Target, the SWIRM domain of mouse lysine-specific histone demethylase 1A: VEGAAFQSRLPHDRMTSQEAACFPDIISGPQQTQKVFLFIRNRTLQLWLDNPKIQLTFEATLQQLEAPYNSDTVLVHRVHSYLERHGLINFGIYKRIKPL

Starting design, a 94-residue minibinder: PDYSEDDPNLSPSQRRMRDIMRELRRQYQRVMNYSKENYPGDDPEEEARYREVLRKHLDANLDNIREPLVEEEGVSEEEFQDFADQVRRLLGLQ

Computed backbone of the complex, before any changes:
Amino acid sequence: VEGAAFQSRLPHDRMTSQEAACFPDIISGPQQTQKVFLFIRNRTLQLWLDNPKIQLTFEATLQQLEAPYNSDTVLVHRVHSYLERHGLINFGIYKRIKPL
Amino acid sequence: PDYSEDDPNLSPSQRRMRDIMRELRRQYQRVMNYSKENYPGDDPEEEARYREVLRKHLDANLDNIREPLVEEEGVSEEEFQDFADQVRRLLGLQ
Repeated sequence: VEGAAFQSRLPHDRMTSQEAACFPDIISGPQQTQKVFLFIRNRTLQLWLDNPKIQLTFEATLQQLEAPYNSDTVLVHRVHSYLERHGLINFGIYKRIKPL
Repeated sequence: PDYSEDDPNLSPSQRRMRDIMRELRRQYQRVMNYSKENYPGDDPEEEARYREVLRKHLDANLDNIREPLVEEEGVSEEEFQDFADQVRRLLGLQ
């Protein structure tokens, strides 16, 4: 998972200022909670980078996360939404190329 | 044709390719801008590795786009590869 952060030009072991702005509860909280955030973020990036032909949904992300990281579904959803909104996952997906 | 331009004489499949190029440009520029804001270093070796990651991802995305255009809409392989090369040049991911 460390390589996935590096491939996205993110530090694998600390939150960025943009992440701190979007997750102020995490950055101001315990280091343990920050480590959980970082693992979920890095793992979600890894899942996307390993299979960029297919949209990585929140449900697919949650299903592929191992315990205990899959237990905080709200945090997983927040992280997935953050990465998607900022274009770090699900970029280059073109949903319709059908003639009608 | 130059898919980066508004050419009113494009066929329906060519217009689709133009629209795809516009969306790919938007999405890849967005991720490149985010990465630059969060990793402002200027190490040429790191930049080269990052571009290689993006190039591989673009190739995978173009492969997904190819199949419907070539097999369902009758775009020739030659025409598709010309489009793909234009996308790579536009994004600086040759």

The binder lays its first two helices across a site centred on target Phe91 and Gly92. To one side the target offers Phe6, Arg9 and a patch around Gln18, His86 and Leu88; to the other, Leu49, Pro52, Lys53 and a tail carrying Tyr94 and Ile97.

Every structure and effect on binding here comes from computation, not experiment. Each mutant is made from, and compared with, the best design so far, called the parent.

## Mutant 1: L54W and N64W

Together, L54W and N64W are predicted to weaken binding. In the parent, Leu54 rests on target Phe91, and Asn64 hydrogen-bonds to the backbone of target Lys53. Tryptophan may be too bulky at either position, but the mutant has no reliable pose to check.

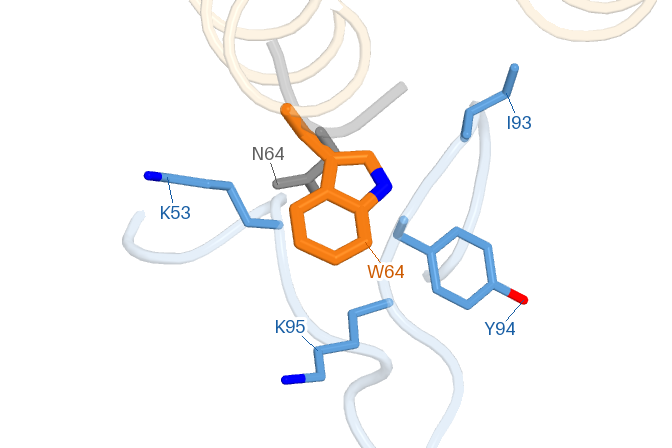
N64W near target Lys53 and Tyr94, with the old side chain gray, the new one orange and target residues blue. Dashes in these pictures mark polar contacts in a single prediction; only those that persist from model to model count as bonds in the text.

## Mutant 2: R16L

R16L leaves predicted binding about the same and is not kept. Leucine lies against target Ile97 as the binder's arginine does, suggesting that this helix 1 contact needs no charge.

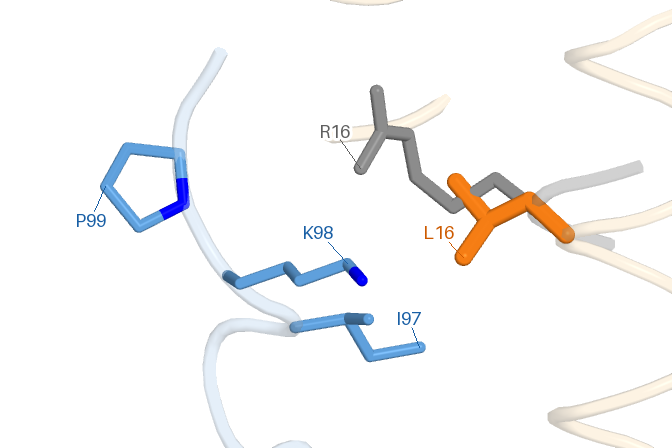
R16L beside target Ile97, Lys98 and Pro99.

## Mutant 3: Y28L and L54M

Combining Y28L with L54M weakens predicted binding. The parent's Tyr28 and Leu54 meet target Phe91 from different helices. Losing a ring and adding a flexible chain could loosen that packing, though the new arrangement is uncertain.

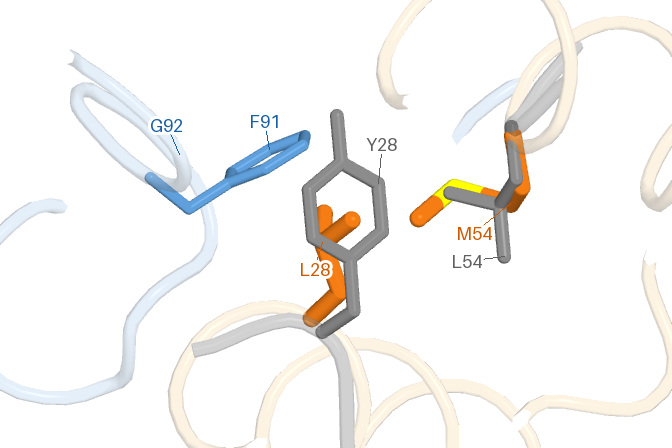
Y28L and L54M with target Phe91 and Gly92.

## Mutant 4: R49M

R49M is predicted to weaken binding. Binder Arg49, on helix 2, leans on target Phe6. Methionine would ordinarily suit an aromatic neighbour, and without a dependable pose the loss goes unexplained.

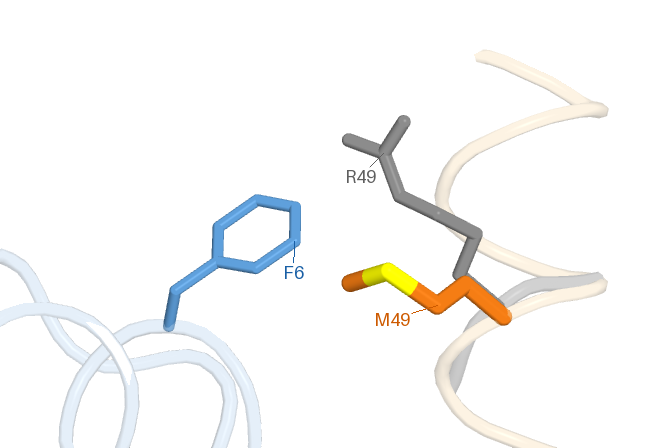
R49M next to target Phe6.

## Mutant 5: D63Y

With D63Y, modelled binding weakens. Binder Asp63, on helix 2, forms a salt bridge with target Lys53 that neutral tyrosine cannot make. Lost charge or added bulk may be responsible; the mutant cannot be placed reliably.

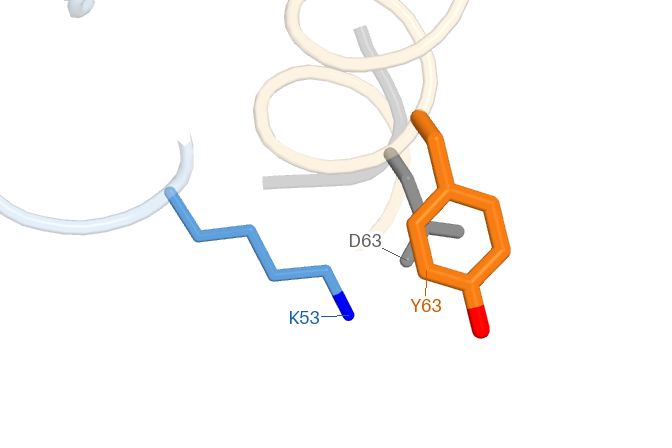
D63Y beside target Lys53.

## Mutant 6: Q27Y and E47D

The pair Q27Y and E47D is expected to weaken binding. The parent's Gln27 touches target Phe91 and hydrogen-bonds to the Gly92 backbone, while binder Glu47 pairs with target Arg9. A large ring or a shorter acid might disrupt these contacts, but the pose is doubtful.

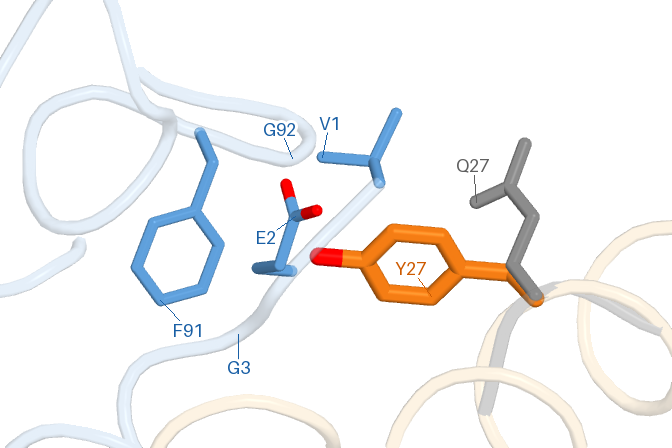
Q27Y with target Val1, Glu2, Phe91 and Gly92, the old binder overlaid on the new pose.

## Mutant 7: E46F and I65F

E46F plus I65F is predicted to weaken binding. Along helix 2, binder Glu46 meets target Phe6, and binder Ile65 meets target Ile97. Both partners are hydrophobic, so perhaps the rings fit poorly, but no trustworthy pose confirms this.

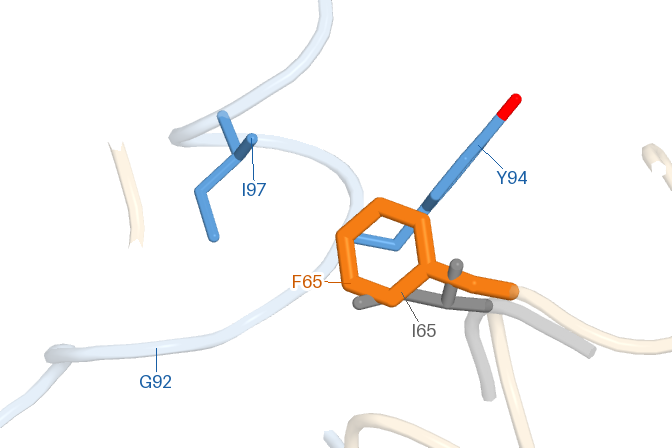
I65F near target Gly92, Tyr94 and Ile97.

## Mutant 8: L90E

L90E makes little difference to predicted binding, so the parent stays. Neither side chain at this helix 3 position holds a lasting contact with the target, which probably explains the indifference.

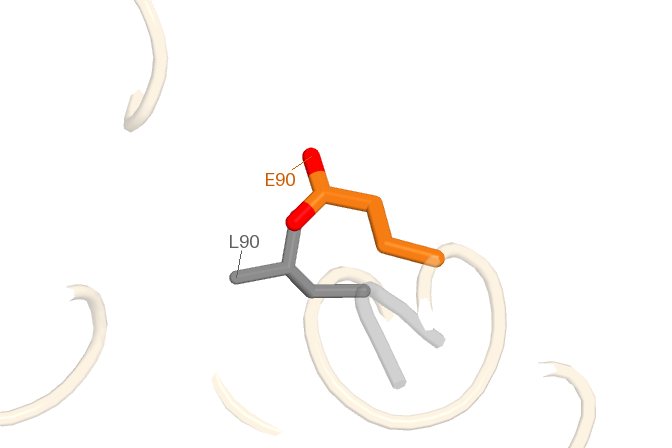
L90E, with no target residue near enough to draw.

## Mutant 9: L54F

On its own, L54F weakens computed binding. The parent's leucine sits against target Phe91; where the new ring goes is unclear. All three replacements of binder Leu54 so far accompany losses, suggesting that its shape matters, although only this mutant isolates the position.

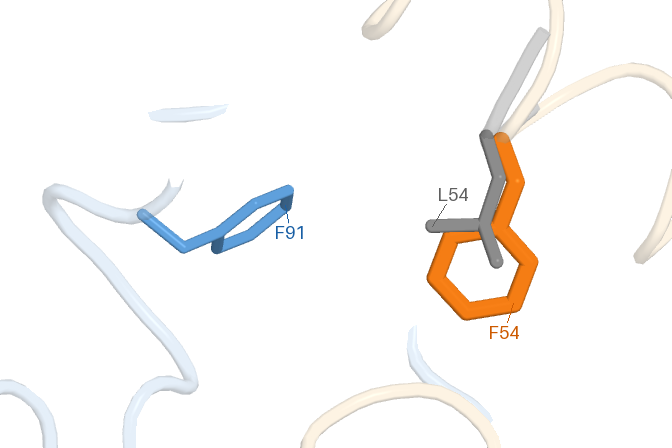
L54F beside target Phe91.

## Mutant 10: P68V

P68V is predicted to weaken binding. Binder Pro68 touches target Ile97. Proline also constrains the backbone, so valine might reshape this part of helix 2, though the model is too uncertain to tell.

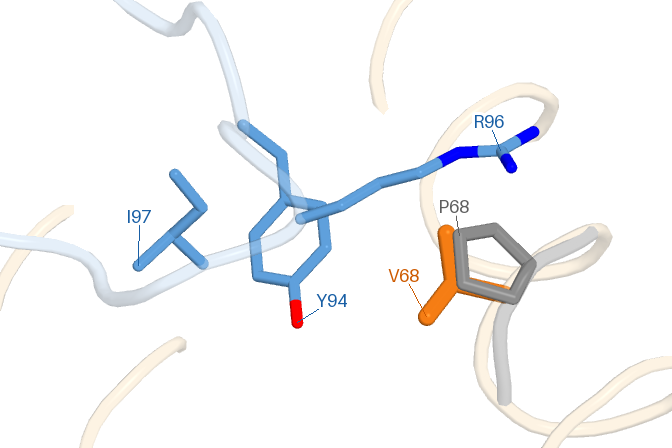
P68V near target Tyr94, Arg96 and Ile97.

## Mutant 11: Y34T and E47W

Y34T with E47W leaves predicted binding roughly unchanged, and neither is kept. Binder Tyr34 covers target Gln18, His86 and Leu88 and hydrogen-bonds to Tyr82; binder Glu47 bridges to target Arg9. These contacts do not explain why such drastic swaps are tolerated, and an unreliable pose calls for caution.

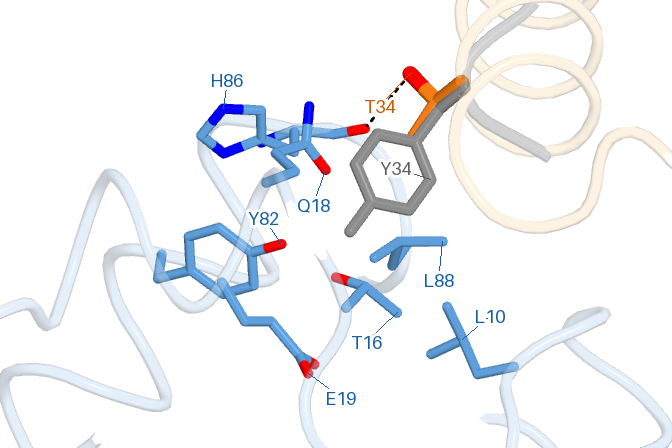
Y34T among target Gln18, Tyr82, His86 and Leu88.

## Mutant 12: L69Y

For L69Y the prediction is essentially no change, and the parent stands. Binder Leu69 has no stable target contact, and tyrosine only grazes target Tyr94. Elsewhere, binder Glu46 gains a salt bridge to target Arg9 while binder Asp63 loses its bridge to target Lys53, possibly an even trade.

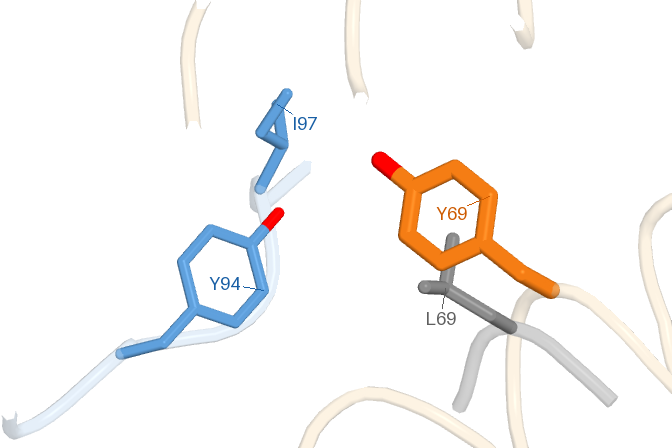
L69Y near target Tyr94 and Ile97.

## Mutant 13: V70N

V70N is expected to weaken binding. Binder Val70 makes no consistent target contact, and the mutant's placement is unresolved. Asparagine is polar and a poor helix former, so it may unsettle helix 2 itself.

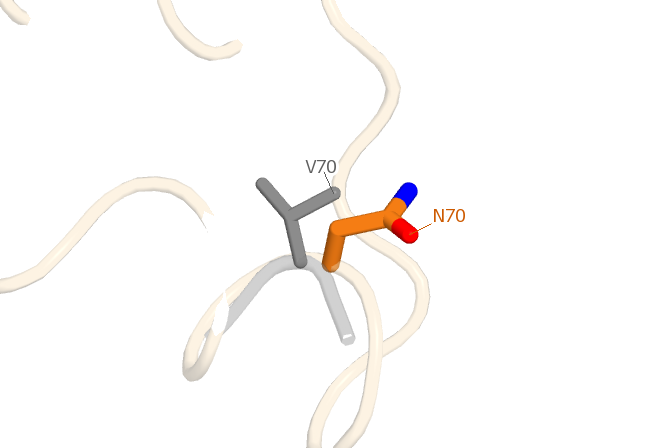
V70N, with no target residue within drawing range.

## Mutant 14: Y34F

Y34F is predicted to strengthen binding slightly, and this mutant becomes the parent. The helix 1 ring still covers target Gln18, His86 and Leu88 but gives up the hydrogen bond to Tyr82. Perhaps that bond does not repay the cost of taking the hydroxyl out of water. Shifts elsewhere, including a salt bridge from binder Glu46 to target Arg9, may also contribute.

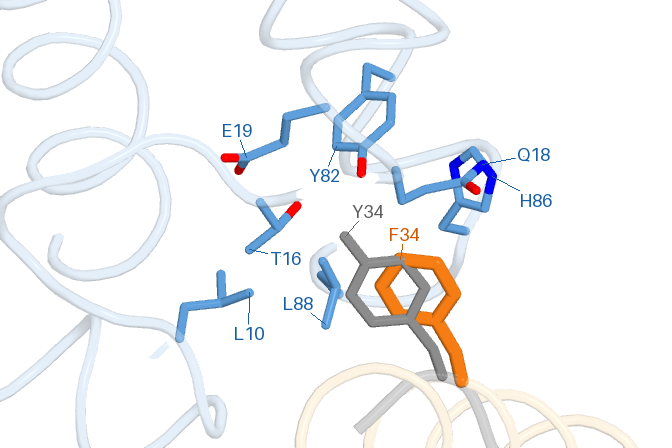
Y34F among target Gln18, Tyr82, His86 and Leu88.

## Mutant 15: S35Q

S35Q sharply weakens predicted binding. In the current parent, Ser35 on helix 1 nestles against target Arg9 and hydrogen-bonds to it. Glutamine can also hydrogen-bond, so its length is the likelier problem, although no credible pose emerges.

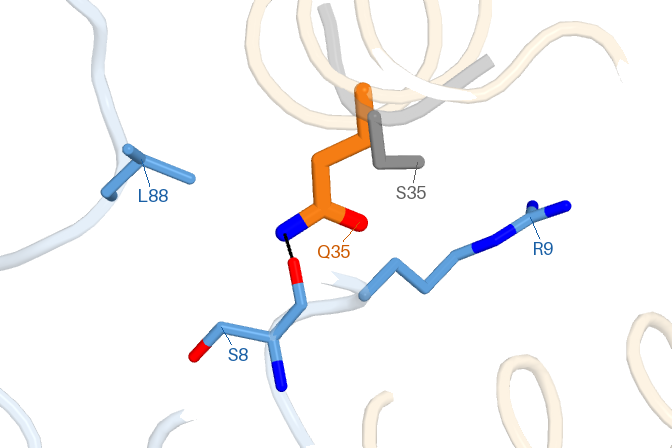
S35Q with target Ser8, Arg9 and Leu88.

## Mutant 16: N61Q

N61Q is predicted to strengthen binding and is carried forward with Y34F. The parent's Asn61, on helix 2, touches target Gly92 and Ile93 and hydrogen-bonds to the Ile93 backbone. Glutamine keeps the Gly92 contact but bonds to the backbone of target Pro52, while binder Ile20 and Ile65 settle onto target Tyr94. The extra methylene may let the helices seat more comfortably.

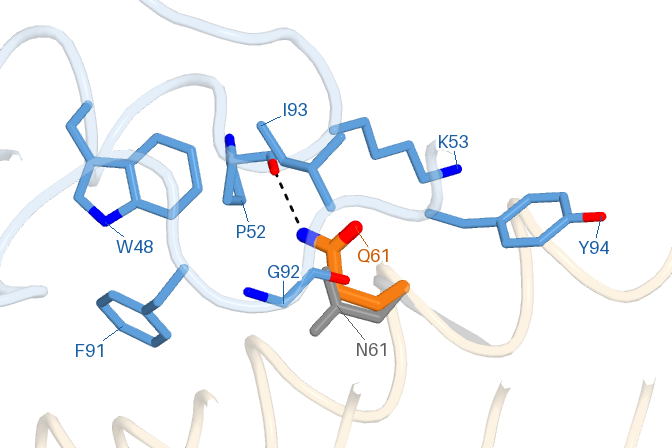
N61Q amid target Pro52, Gly92, Ile93 and Tyr94.

## Mutant 17: D63E

With D63E, computed binding holds about level, and the swap is not adopted. Glutamate preserves the salt bridge to target Lys53. Taken with D63Y, this suggests that either acid suits the position better than a bulky neutral ring.

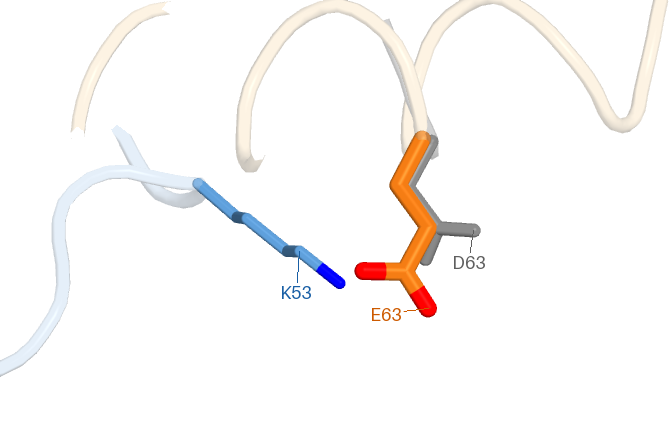
D63E beside target Lys53.

## Mutant 18: F34M and R49I

F34M and R49I together are predicted to weaken binding greatly. Methionine reaches target Gln18, His86 and Leu88 as phenylalanine does, and isoleucine presses on target Phe6, which the parent's Arg49 now only brushes. Elsewhere the binder gains some contacts, but its Val31 leaves target Leu88, its Leu54 leaves target Phe91, and its Glu46 loses the bridge to target Arg9. The interface may sit less snugly, though neither swap can be singled out.

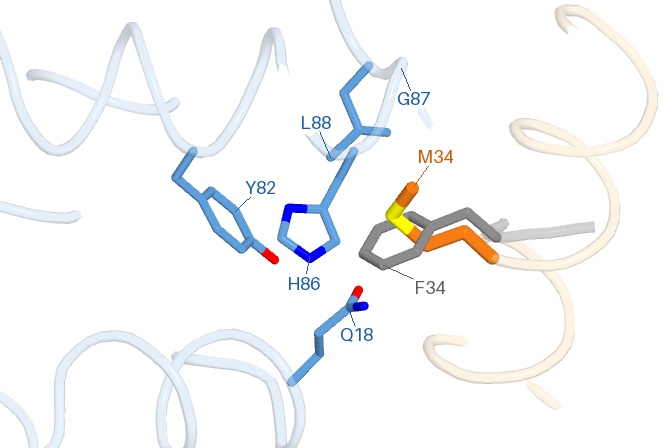
F34M near target Gln18, His86 and Leu88.

## Mutant 19: H57Y and Q61H

Pairing H57Y with Q61H strengthens predicted binding, and both are kept. The parent's His57 touches only target Pro52, whereas tyrosine spans Trp48, Leu49, Pro52 and Phe91. One helical turn along, binder His61 retains glutamine's contact with target Gly92 and its bond to the Pro52 backbone. It also meets target Trp48 and Phe91 and hydrogen-bonds to the Phe91 backbone. The two rings plausibly fill this hydrophobic patch while satisfying its backbone groups, but their separate contributions are unknown.

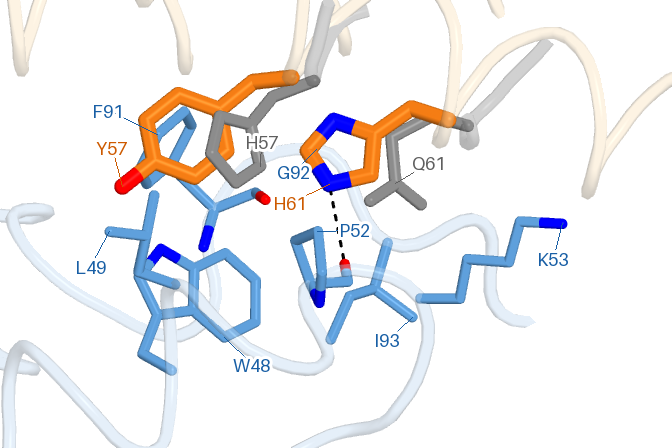
H57Y and Q61H with target Trp48, Leu49, Pro52, Phe91 and Gly92.

## The resulting design

The best design carries Y34F, H57Y and N61H, the last by way of glutamine. It is predicted to bind far more strongly than the start, with moderate confidence in the modelled interface.

Final sequence: PDYSEDDPNLSPSQRRMRDIMRELRRQYQRVMNFSKENYPGDDPEEEARYREVLRKYLDAHLDNIREPLVEEEGVSEEEFQDFADQVRRLLGLQ

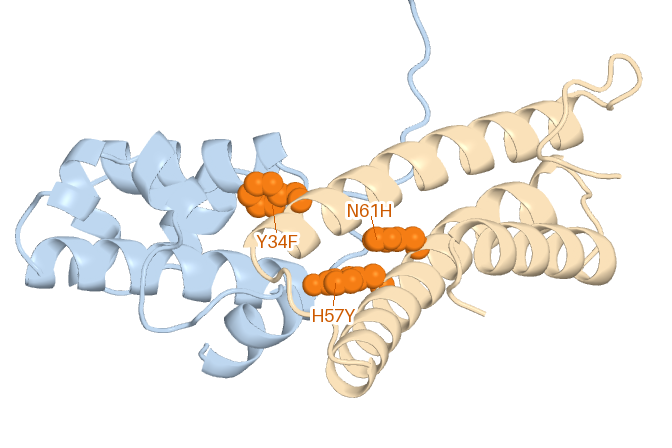
The final complex, target pale blue and binder pale orange, with side chains that differ from the start as orange spheres.

## What this target wants

The predictions favor rings at binder positions 57 and 61, tyrosine and histidine as a pair, covering target Trp48, Pro52 and Phe91, with position 61 hydrogen-bonding to the target backbone. At binder position 34 they slightly prefer phenylalanine to tyrosine against target His86 and Leu88.

Around these, the modelled interface rests on binder Gln27, Tyr28 and Val31 against target Phe91. The target's basic residues take polar partners: a small serine at binder position 35 and acids at 46 and 47 for Arg9, and either acid at 63 for Lys53.

The predictions argue most strongly against glutamine at binder position 35 and against combining F34M with R49I. They also disfavor a ring at 54 or 63, methionine at 49, valine at 68 and asparagine at 70. Added hydrophobic bulk is no general route to stronger predicted binding here, even beside a hydrophobic target residue.